User: My target is a DUF4352 domain-containing protein from Haloplanus: MERRRLLTACGTAFAGLLAGCGGGGGDATAEPTAKATATETATATATATEAPTATDTATATATPGPDGPTHEVGESFTVGAEGSQIGYRITNLFRTPRIGGQANYATADGSFLIVVLELSNPQDDSISFPNNRFIAWNETQIRYLDDEASPMVADDDRIDVQSIATTTVLSDSSKSGSVVFDLDLDQSYWLRIEPTGDGGETHYVRVGPLSDVEELEGSITG

My starting binder is a nanobody: DVQLVESGGGLVQAGGSLRLSCAASGFTFSDYNMYWGRQAPGKGREWVSDINADNGRTYYASSVKGRFTISRDNAKNTLYLQMNNLKPEDTALYYCVKIVPGGDVFFSEVWGQGTQVTVSS

Co-folded model of the target and the binder:
């Protein structure tokens, strides 16, 4: 009774099984875009409907307006009411598909956004970085920082600052560092920064289309 | 009672070295992140360095990175700060700091009495 060959027969299944979803007959919405011929439109001017479909959309519609104060990269501001204020300054934004070193890295599902910031503590108590109050946001998404990728900045030679997501800022001190989000490259975002105590307003820093964010140069390859 | 007792400060010439120690008692030292802070004359407090209990990662203020090295010996309940290539602007009272657990975002601090470091030019 020789059963050894049965295992070999399984091996072929490896290639032959792709035939599965034959009929996946992709439904034919494909035509719409193929009609780029509409570009003869110089005549059409037809208005709003056609010409701008190509590229403008991503920027204009992806980030509905925030409902609180907005700030630019490089601007210092304070979030929270008296007794629970935390100071922020976003200094740089970068994107990258991977973060870390050769031996210890993470790969984004979408793209990593690396937020470099200064966190200032005007309080008499220590503060932890308020992970749940510092969000990548648009009207369709709420994204919290990536707990696995954020500490890996320490292993990435392209990034001169350490993670702030896992550390504490002493009273009357400030600390520069970074946090990392895994975001969709085809979306626009704001950083939404919420107060940690009772009262205060939500503050926003514009990221815009993620694809427009400066890509971090270099590779973590060996 | 939590006690943090710093030592090893003194007067040193610019370019010199000092090693600070902080003897900790009244808590399980190995369970806590530990911090060095300083206060220069006429200045507010400044964070210098910290070390995580869990993974041993170290963090440094940009003004001291590459010159100072934080370390801990959990068997001796002692925190250290090796300070090399000292500069006059490093003149300060240096403190060992522990965070009191139990907050969400805001935590109380325990500071030692400090040890004076004076760097002459």
């Amino acid at each position: 009774m020789e059963r050894r060959r049965l295992l070999t027969a399984c091996g072929t299944a490896f290639a032959g099984l792709l035939a599965g979803c034959g009929g996946g007959g992709g439904d034919a919405t494909a035509e719409p875009t193929a009609k780029a011929t509409a570009t003869e439109t110089a005549t059409a001017t037809a208005t709003a409907t056609e010409a701008p479909t190509a590229t403008d959309t991503a920027t204009a519609t992806a980030t509905p307006g925030p409902d609180g104060p907005t700030h630019e990269v490089g601007e210092s501001f304070t979030v929270g009411a008296e007794g629970s204020q935390i100071g922020y300054r976003i200094t740089n934004l970068f994107r990258t598909p991977r973060i870390g070193g050769q031996a210890n890295y993470a790969t984004a599902d979408g793209s990593f956004l690396i937020v470099v910031l200064e966190l200032s503590n005007p309080q008499d108590d220590s503060i932890s970085f308020p992970n749940n109050r510092f969000i990548a946001w648009n009207e369709t998404q709420i994204r919290y920082l990536d707990d696995e990728a954020s500490p890996m900045v320490a292993d990435d030679d392209r990034i001169d600052v350490q993670s702030i997501a896992t550390t504490t800022v002493l009273s009357d001190s400030s600390k520069s560092g970074s946090v990392v989000f895994d975001l969709d490259l085809d979306q626009s975002y704001w950083l939404r920064i919420e107060p940690t105590g009772d009262g205060g307003e939500t503050h926003y820093v514009r990221v815009g289309p993620l694809s427009d964010v400066e890509e971090l140069e270099g590779s973590i390859t060996g | 009672d939590v006690q943090l007792v710093e030592s090893g400060g003194g007067l040193v010439q610019a370019g010199g070295s000092l090693r600070l120690s902080c003897a900790a008692s009244g808590f399980t030292f190995s369970d806590y992140n530990m911090y060095w802070g300083r206060q220069a004359p006429g200045k507010g407090r400044e964070w210098v360095s910290d070390i995580n209990a869990d993974n041993g990662r170290t963090y440094y203020a940009s003004s001291v990175k590459g010159r100072f090295t934080i370390s801990r010996d959990n068997a001796k309940n002692t925190l250290y700060l090796q300070m090399n290539n000292l500069k006059p602007e490093d003149t300060a009272l240096y403190y060992c700091v522990k965070i009191v657990p139990g907050g969400d975002v805001f935590f109380s601090e325990v500071w030692g009495q400090g040890t004076q470091v004076t760097v002459s030019s």

How does it sit on the target?

Expert: Every structure and outcome here is computed, and none is measured. Numbering runs sequentially along each chain, without an antibody scheme.

In the binder's CDR3 loop, V105 and F107 pair backbone to backbone with target S128 and S126, while E109 hydrogen-bonds to target S126 and S171. Binder Y35, W47, V97 and W111 gather around target L170, and binder D50 forms a salt bridge with target K175. Each variant is compared with the reference, the best design so far.

User: What happens with F107Y and E109R?

Expert: F107 pairs with target S126, and E109 bonds to the side chains and backbones of target S126 and S171. Predicted affinity is far lower, and no reliable pose emerges. Arginine probably cannot replace glutamate as a hydrogen-bond acceptor, though the two substitutions are not separated.

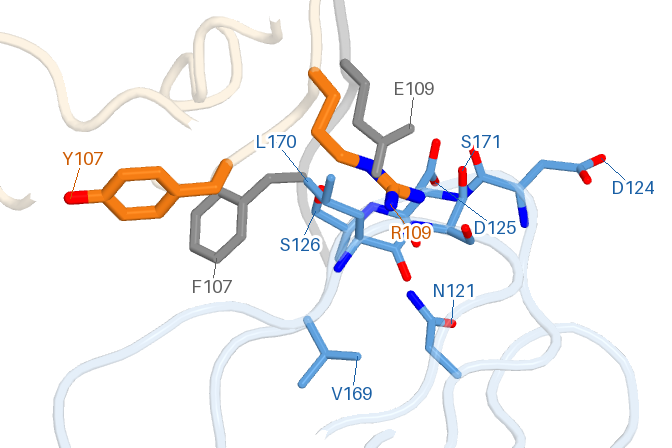
E109R and F107Y are overlaid near target S126 and S171, with old side chains gray, new ones orange and target residues blue. Only one of the repeated predictions is pictured each time, with dashes for its possible hydrogen bonds; some don't hold up in repeat predictions, and the text doesn't count them.

User: And R57K, V105P and F107A?

Expert: R57 in CDR2 grazes target P151 and A154, while V105 and F107 make the backbone pairing. This is a far poorer predicted binder, with no dependable placement. Proline lacks an amide hydrogen and may break the pairing, while alanine removes an aromatic ring.

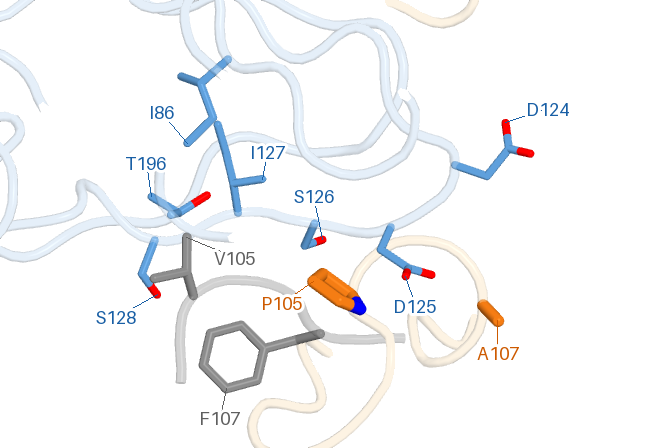
V105P and F107A are overlaid beside target S126, I127 and S128.

User: What about I99L alone?

Expert: I99 in CDR3 only brushes target S126, T168 and L170. The substitution is computed to be favorable and enters the reference. L99 packs against target S126 and T168, perhaps because branching farther from the backbone fits better. The pose shifts: binder D104 gains a salt bridge to target R133 and binder Y59 meets target T167, while binder V97 and E109 leave target L170.

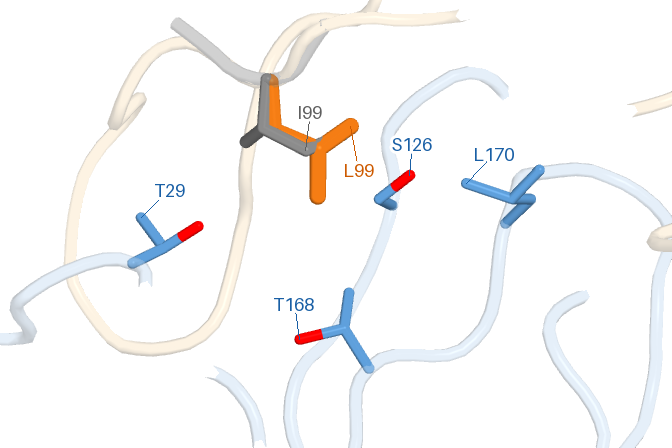
I99L is shown with target S126, T168 and L170.

User: How do N33R, N52L and E109Y fare?

Expert: Neither asparagine has a lasting contact, whereas E109 holds target S126 and S171. Predicted affinity is about the same, so the reference stays. The nanobody sits differently, with R33 forming a salt bridge to target E194, L52 against target R133 and Y109 against target Y144. These contacts may offset the lost serine bonds, but they say little about tyrosine in the original pose.

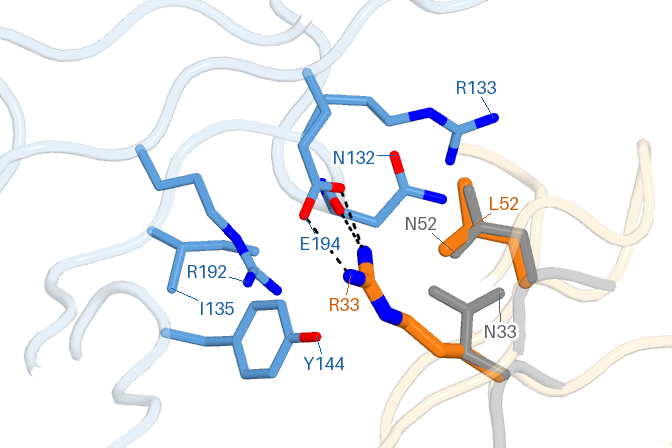
N33R and N52L appear with target R133, Y144 and E194.

User: What do N33D, Y59P and S108F do?

Expert: N33 has no regular partner, Y59 rests on target Q162 and T167, and S108 skims target D125. Together they are predicted to weaken binding greatly, leaving the pose uncertain. Proline may both remove the tyrosine's packing and distort its strand.

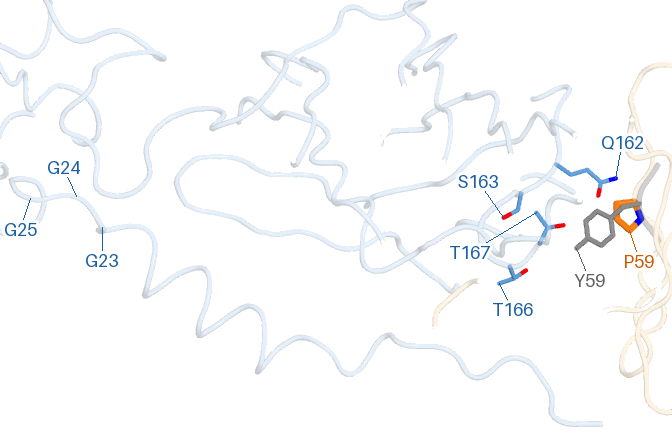
Y59P is shown near target Q162, S163 and T167.

User: And V105T, S108R and E109H?

Expert: V105 pairs with target S128 and lies against target P130 and T196, S108 is at the edge of target D125, and E109 bonds to target S126 and S171. The set is computed to be strongly unfavorable, without a trustworthy pose. Threonine adds polarity at a packing site and histidine may not reproduce glutamate's bonds, so either could contribute.

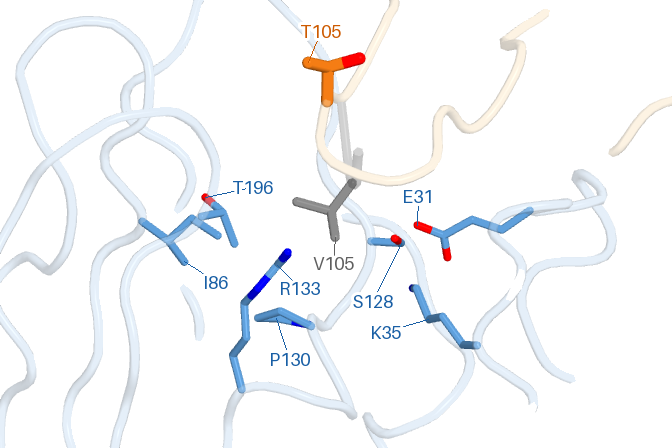
V105T is overlaid near target S128, P130 and T196.

User: What of L99V, D104Y and E109D?

Expert: L99 contacts target S126 and T168, D104 engages target R133 and G197, and E109 holds the target's two serines. Predicted affinity is much lower, and the placement is unresolved. Valine and aspartate may be too short to reach, and tyrosine gives up a salt bridge.

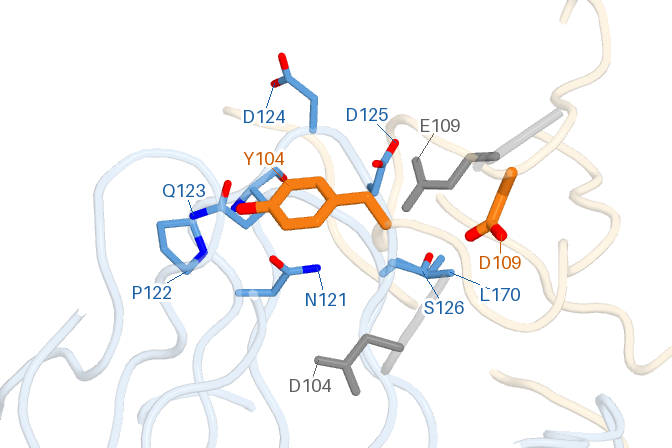
D104Y and E109D are overlaid with target D125, S126 and L170.

User: How about F106R with F107Y?

Expert: F106 lies against target S84, I127 and T196, and F107 against target S126. This is a better predicted binder and becomes the reference. In a shifted pose, R106 packs along target Q123, D125 and I127 and forms a salt bridge with that aspartate. Y107 keeps the backbone bond and reaches target E31. The charge pairing is a plausible reason, but neither substitution is isolated.

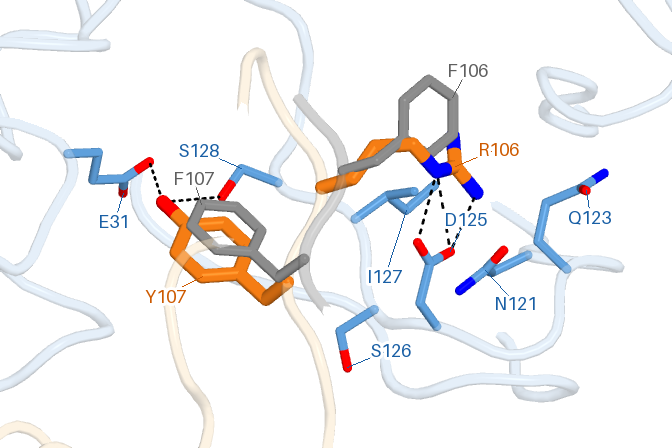
F106R and F107Y appear with target E31, Q123, D125 and I127.

User: What does P101L do?

Expert: P101 in CDR3 has no persistent contact. Replacing it is predicted to weaken binding. L101 scarcely reaches target R5, and as the pose shifts, binder E109 loses its packing against target D125. Hydrogen bonds appear to target T166, T167 and T168, so the contacts do not readily explain the result. Proline may help shape the loop.

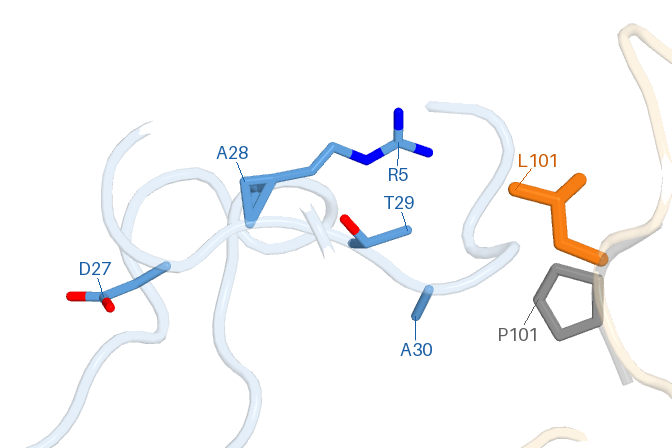
P101L is shown near target R5, D27 and T29.

User: And L99V, V105P and Y107A?

Expert: L99 sits against target S126 and T168, while V105 and Y107 pair with target S128 and S126. The combination is computed to be highly unfavorable, and no credible pose results. Smaller side chains probably lose packing while proline disturbs the paired backbone.

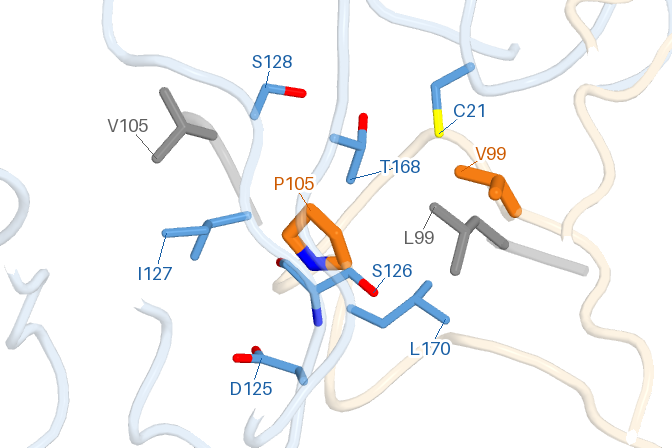
V105P and L99V are overlaid near target S126, S128 and T168.

User: What happens with Y107N and E109D?

Expert: Y107 touches target E31 and S126, and E109 contacts target D125, S126 and S171. The variant is a much poorer predicted binder whose position is unclear. Aspartate retains the charge, so its shorter reach, the missing ring at binder position 107, or both may be responsible.

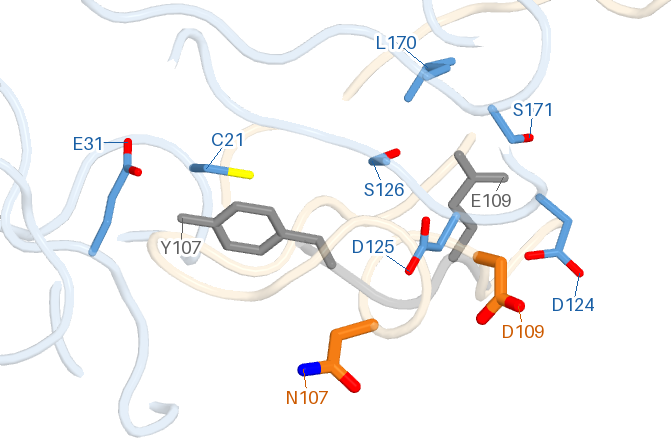
E109D and Y107N are overlaid with target E31, S126 and S171.

User: How do Y32S, N33S and V105P compare?

Expert: Y32 and N33 in CDR1 lack stable contacts, while V105 pairs with target S128. Predicted affinity is far lower, with no settled pose. Every variant containing V105P fares this way, which suggests that the backbone pairing matters, although other substitutions always accompany it.

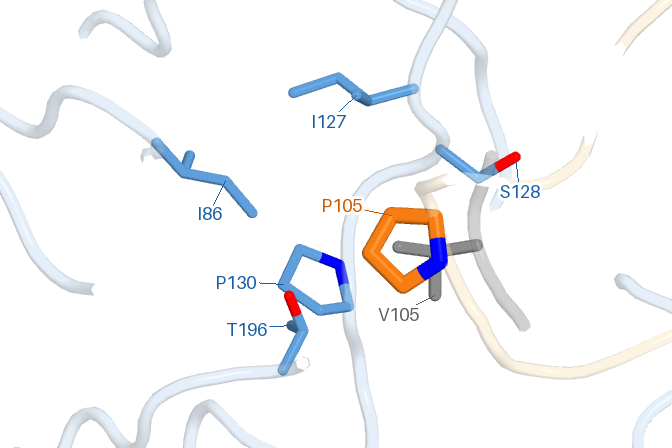
V105P is shown beside target S128, P130 and T196.

User: What about Y35H and T58I?

Expert: Y35 leans on target T168 and L170, and the backbone of T58 bonds to target Q162. Predicted binding is essentially unchanged, and neither substitution is kept. H35 only grazes target T168, and binder R106 slips off target I127. I58 retains its bond, presumably because a backbone contact depends little on the side chain.

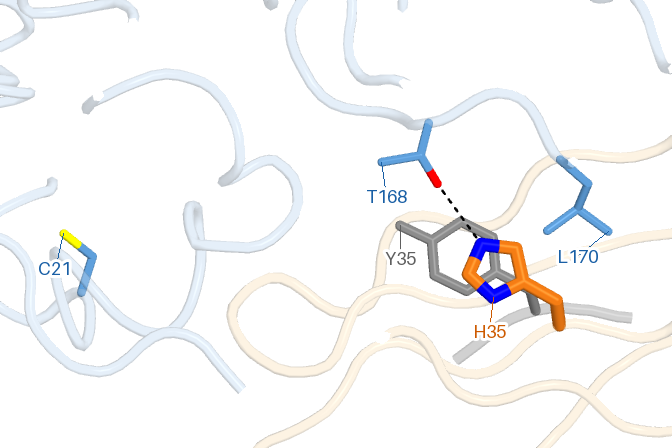
Y35H appears with target T168 and L170.

User: And Y32T, L99Q and Y107T?

Expert: Y32 has no consistent partner, L99 meets target S126 and T168, and Y107 meets target E31 and S126. These substitutions are predicted to weaken binding sharply, and the pose is undetermined. Polar replacements for leucine and the aromatic ring likely pack less well.

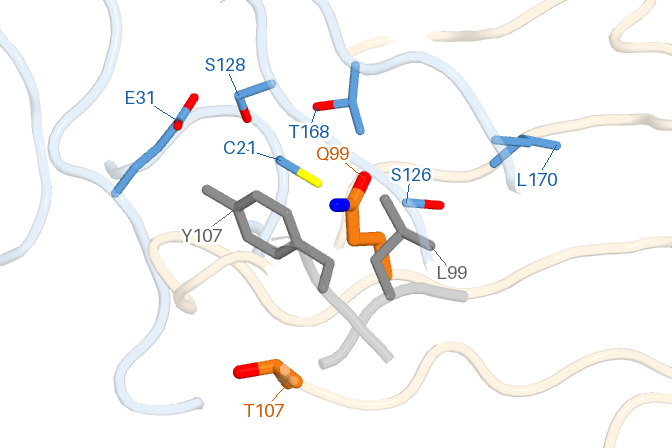
Y107T and L99Q are overlaid near target E31, S126 and T168.

User: What do R57I, D104P and Y107F do?

Expert: R57 brushes target P151 and A154, D104 forms a salt bridge with target R133, and Y107 contacts target E31 and S126. Predicted affinity is far higher, making this the reference. I57 lies against target Q162, and F107 nestles among target E2, S126 and T168. In the shifted pose, binder D50, N52 and Y59 gain hydrogen bonds to target T167, T166 and S163, respectively. P104 has no lasting contact but may stiffen the loop. The gain cannot be assigned to any one substitution.

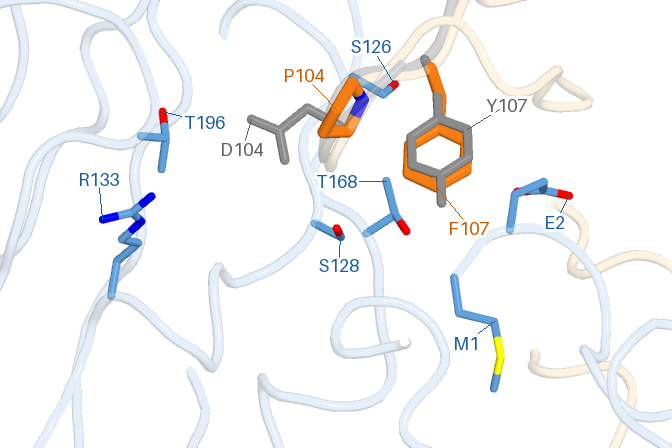
Y107F and D104P appear with target E2, S126, R133 and T168.

User: How about N55D, I57R and F107H?

Expert: N55 has no stable contact, I57 rests on target Q162, and F107 on target E2, S126 and T168. The variant is computed to be strongly unfavorable. D55 finds no partner, and R57 merely skims target P151 and A154. H107 keeps its contacts with target S126 and bonds to target S128, but leaves target E2 and T168. Lost packing probably outweighs the added hydrogen bond.

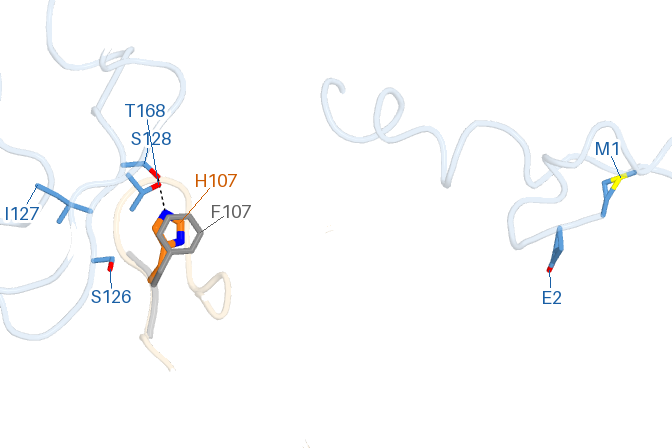
F107H is shown with target E2, S126, S128 and T168.

User: Which design is best overall?

Expert: The one carrying R57I, I99L, D104P and F106R, with phenylalanine back at position 107, is a far better predicted binder than the start, and its interface is modelled with confidence.

Its sequence is: DVQLVESGGGLVQAGGSLRLSCAASGFTFSDYNMYWGRQAPGKGREWVSDINADNGITYYASSVKGRFTISRDNAKNTLYLQMNNLKPEDTALYYCVKLVPGGPVRFSEVWGQGTQVTVSS

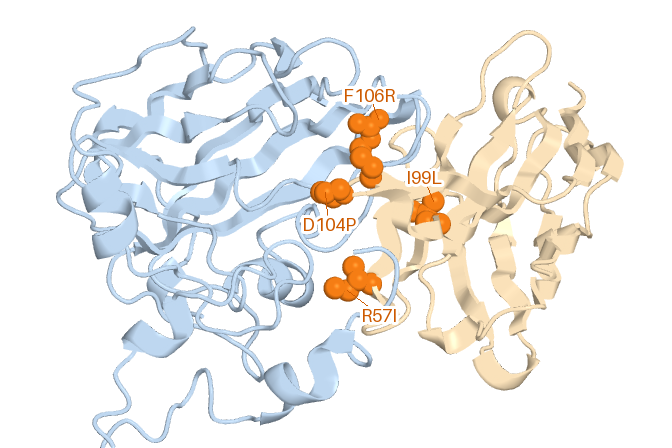
The whole complex shows the target in pale blue and the binder in pale orange, with side chains differing from the start as orange spheres.

User: What does this target want from a binder?

Expert: The predictions favor a CDR3 whose backbone pairs with target S128 and S126 through V105 and an aromatic residue at 107, phenylalanine in the best design. Around that pairing, they favor glutamate at binder 109 for target S126 and S171, and leucine at 99 against target T168. Arginine at 106 beside target D125, isoleucine at 57 against target Q162 and proline at 104 are supported only in combination. Binder Y35 and W47 cover target L170, binder D50 pairs with target K175, and binder Y59 lies along target Q162 and T167.

The predictions argue against replacing binder P101 with leucine. With less certainty about each individual substitution, they also disfavor proline at binder 59 or 105, valine or glutamine at 99, small residues or histidine at 107, and aspartate, histidine or arginine at 109.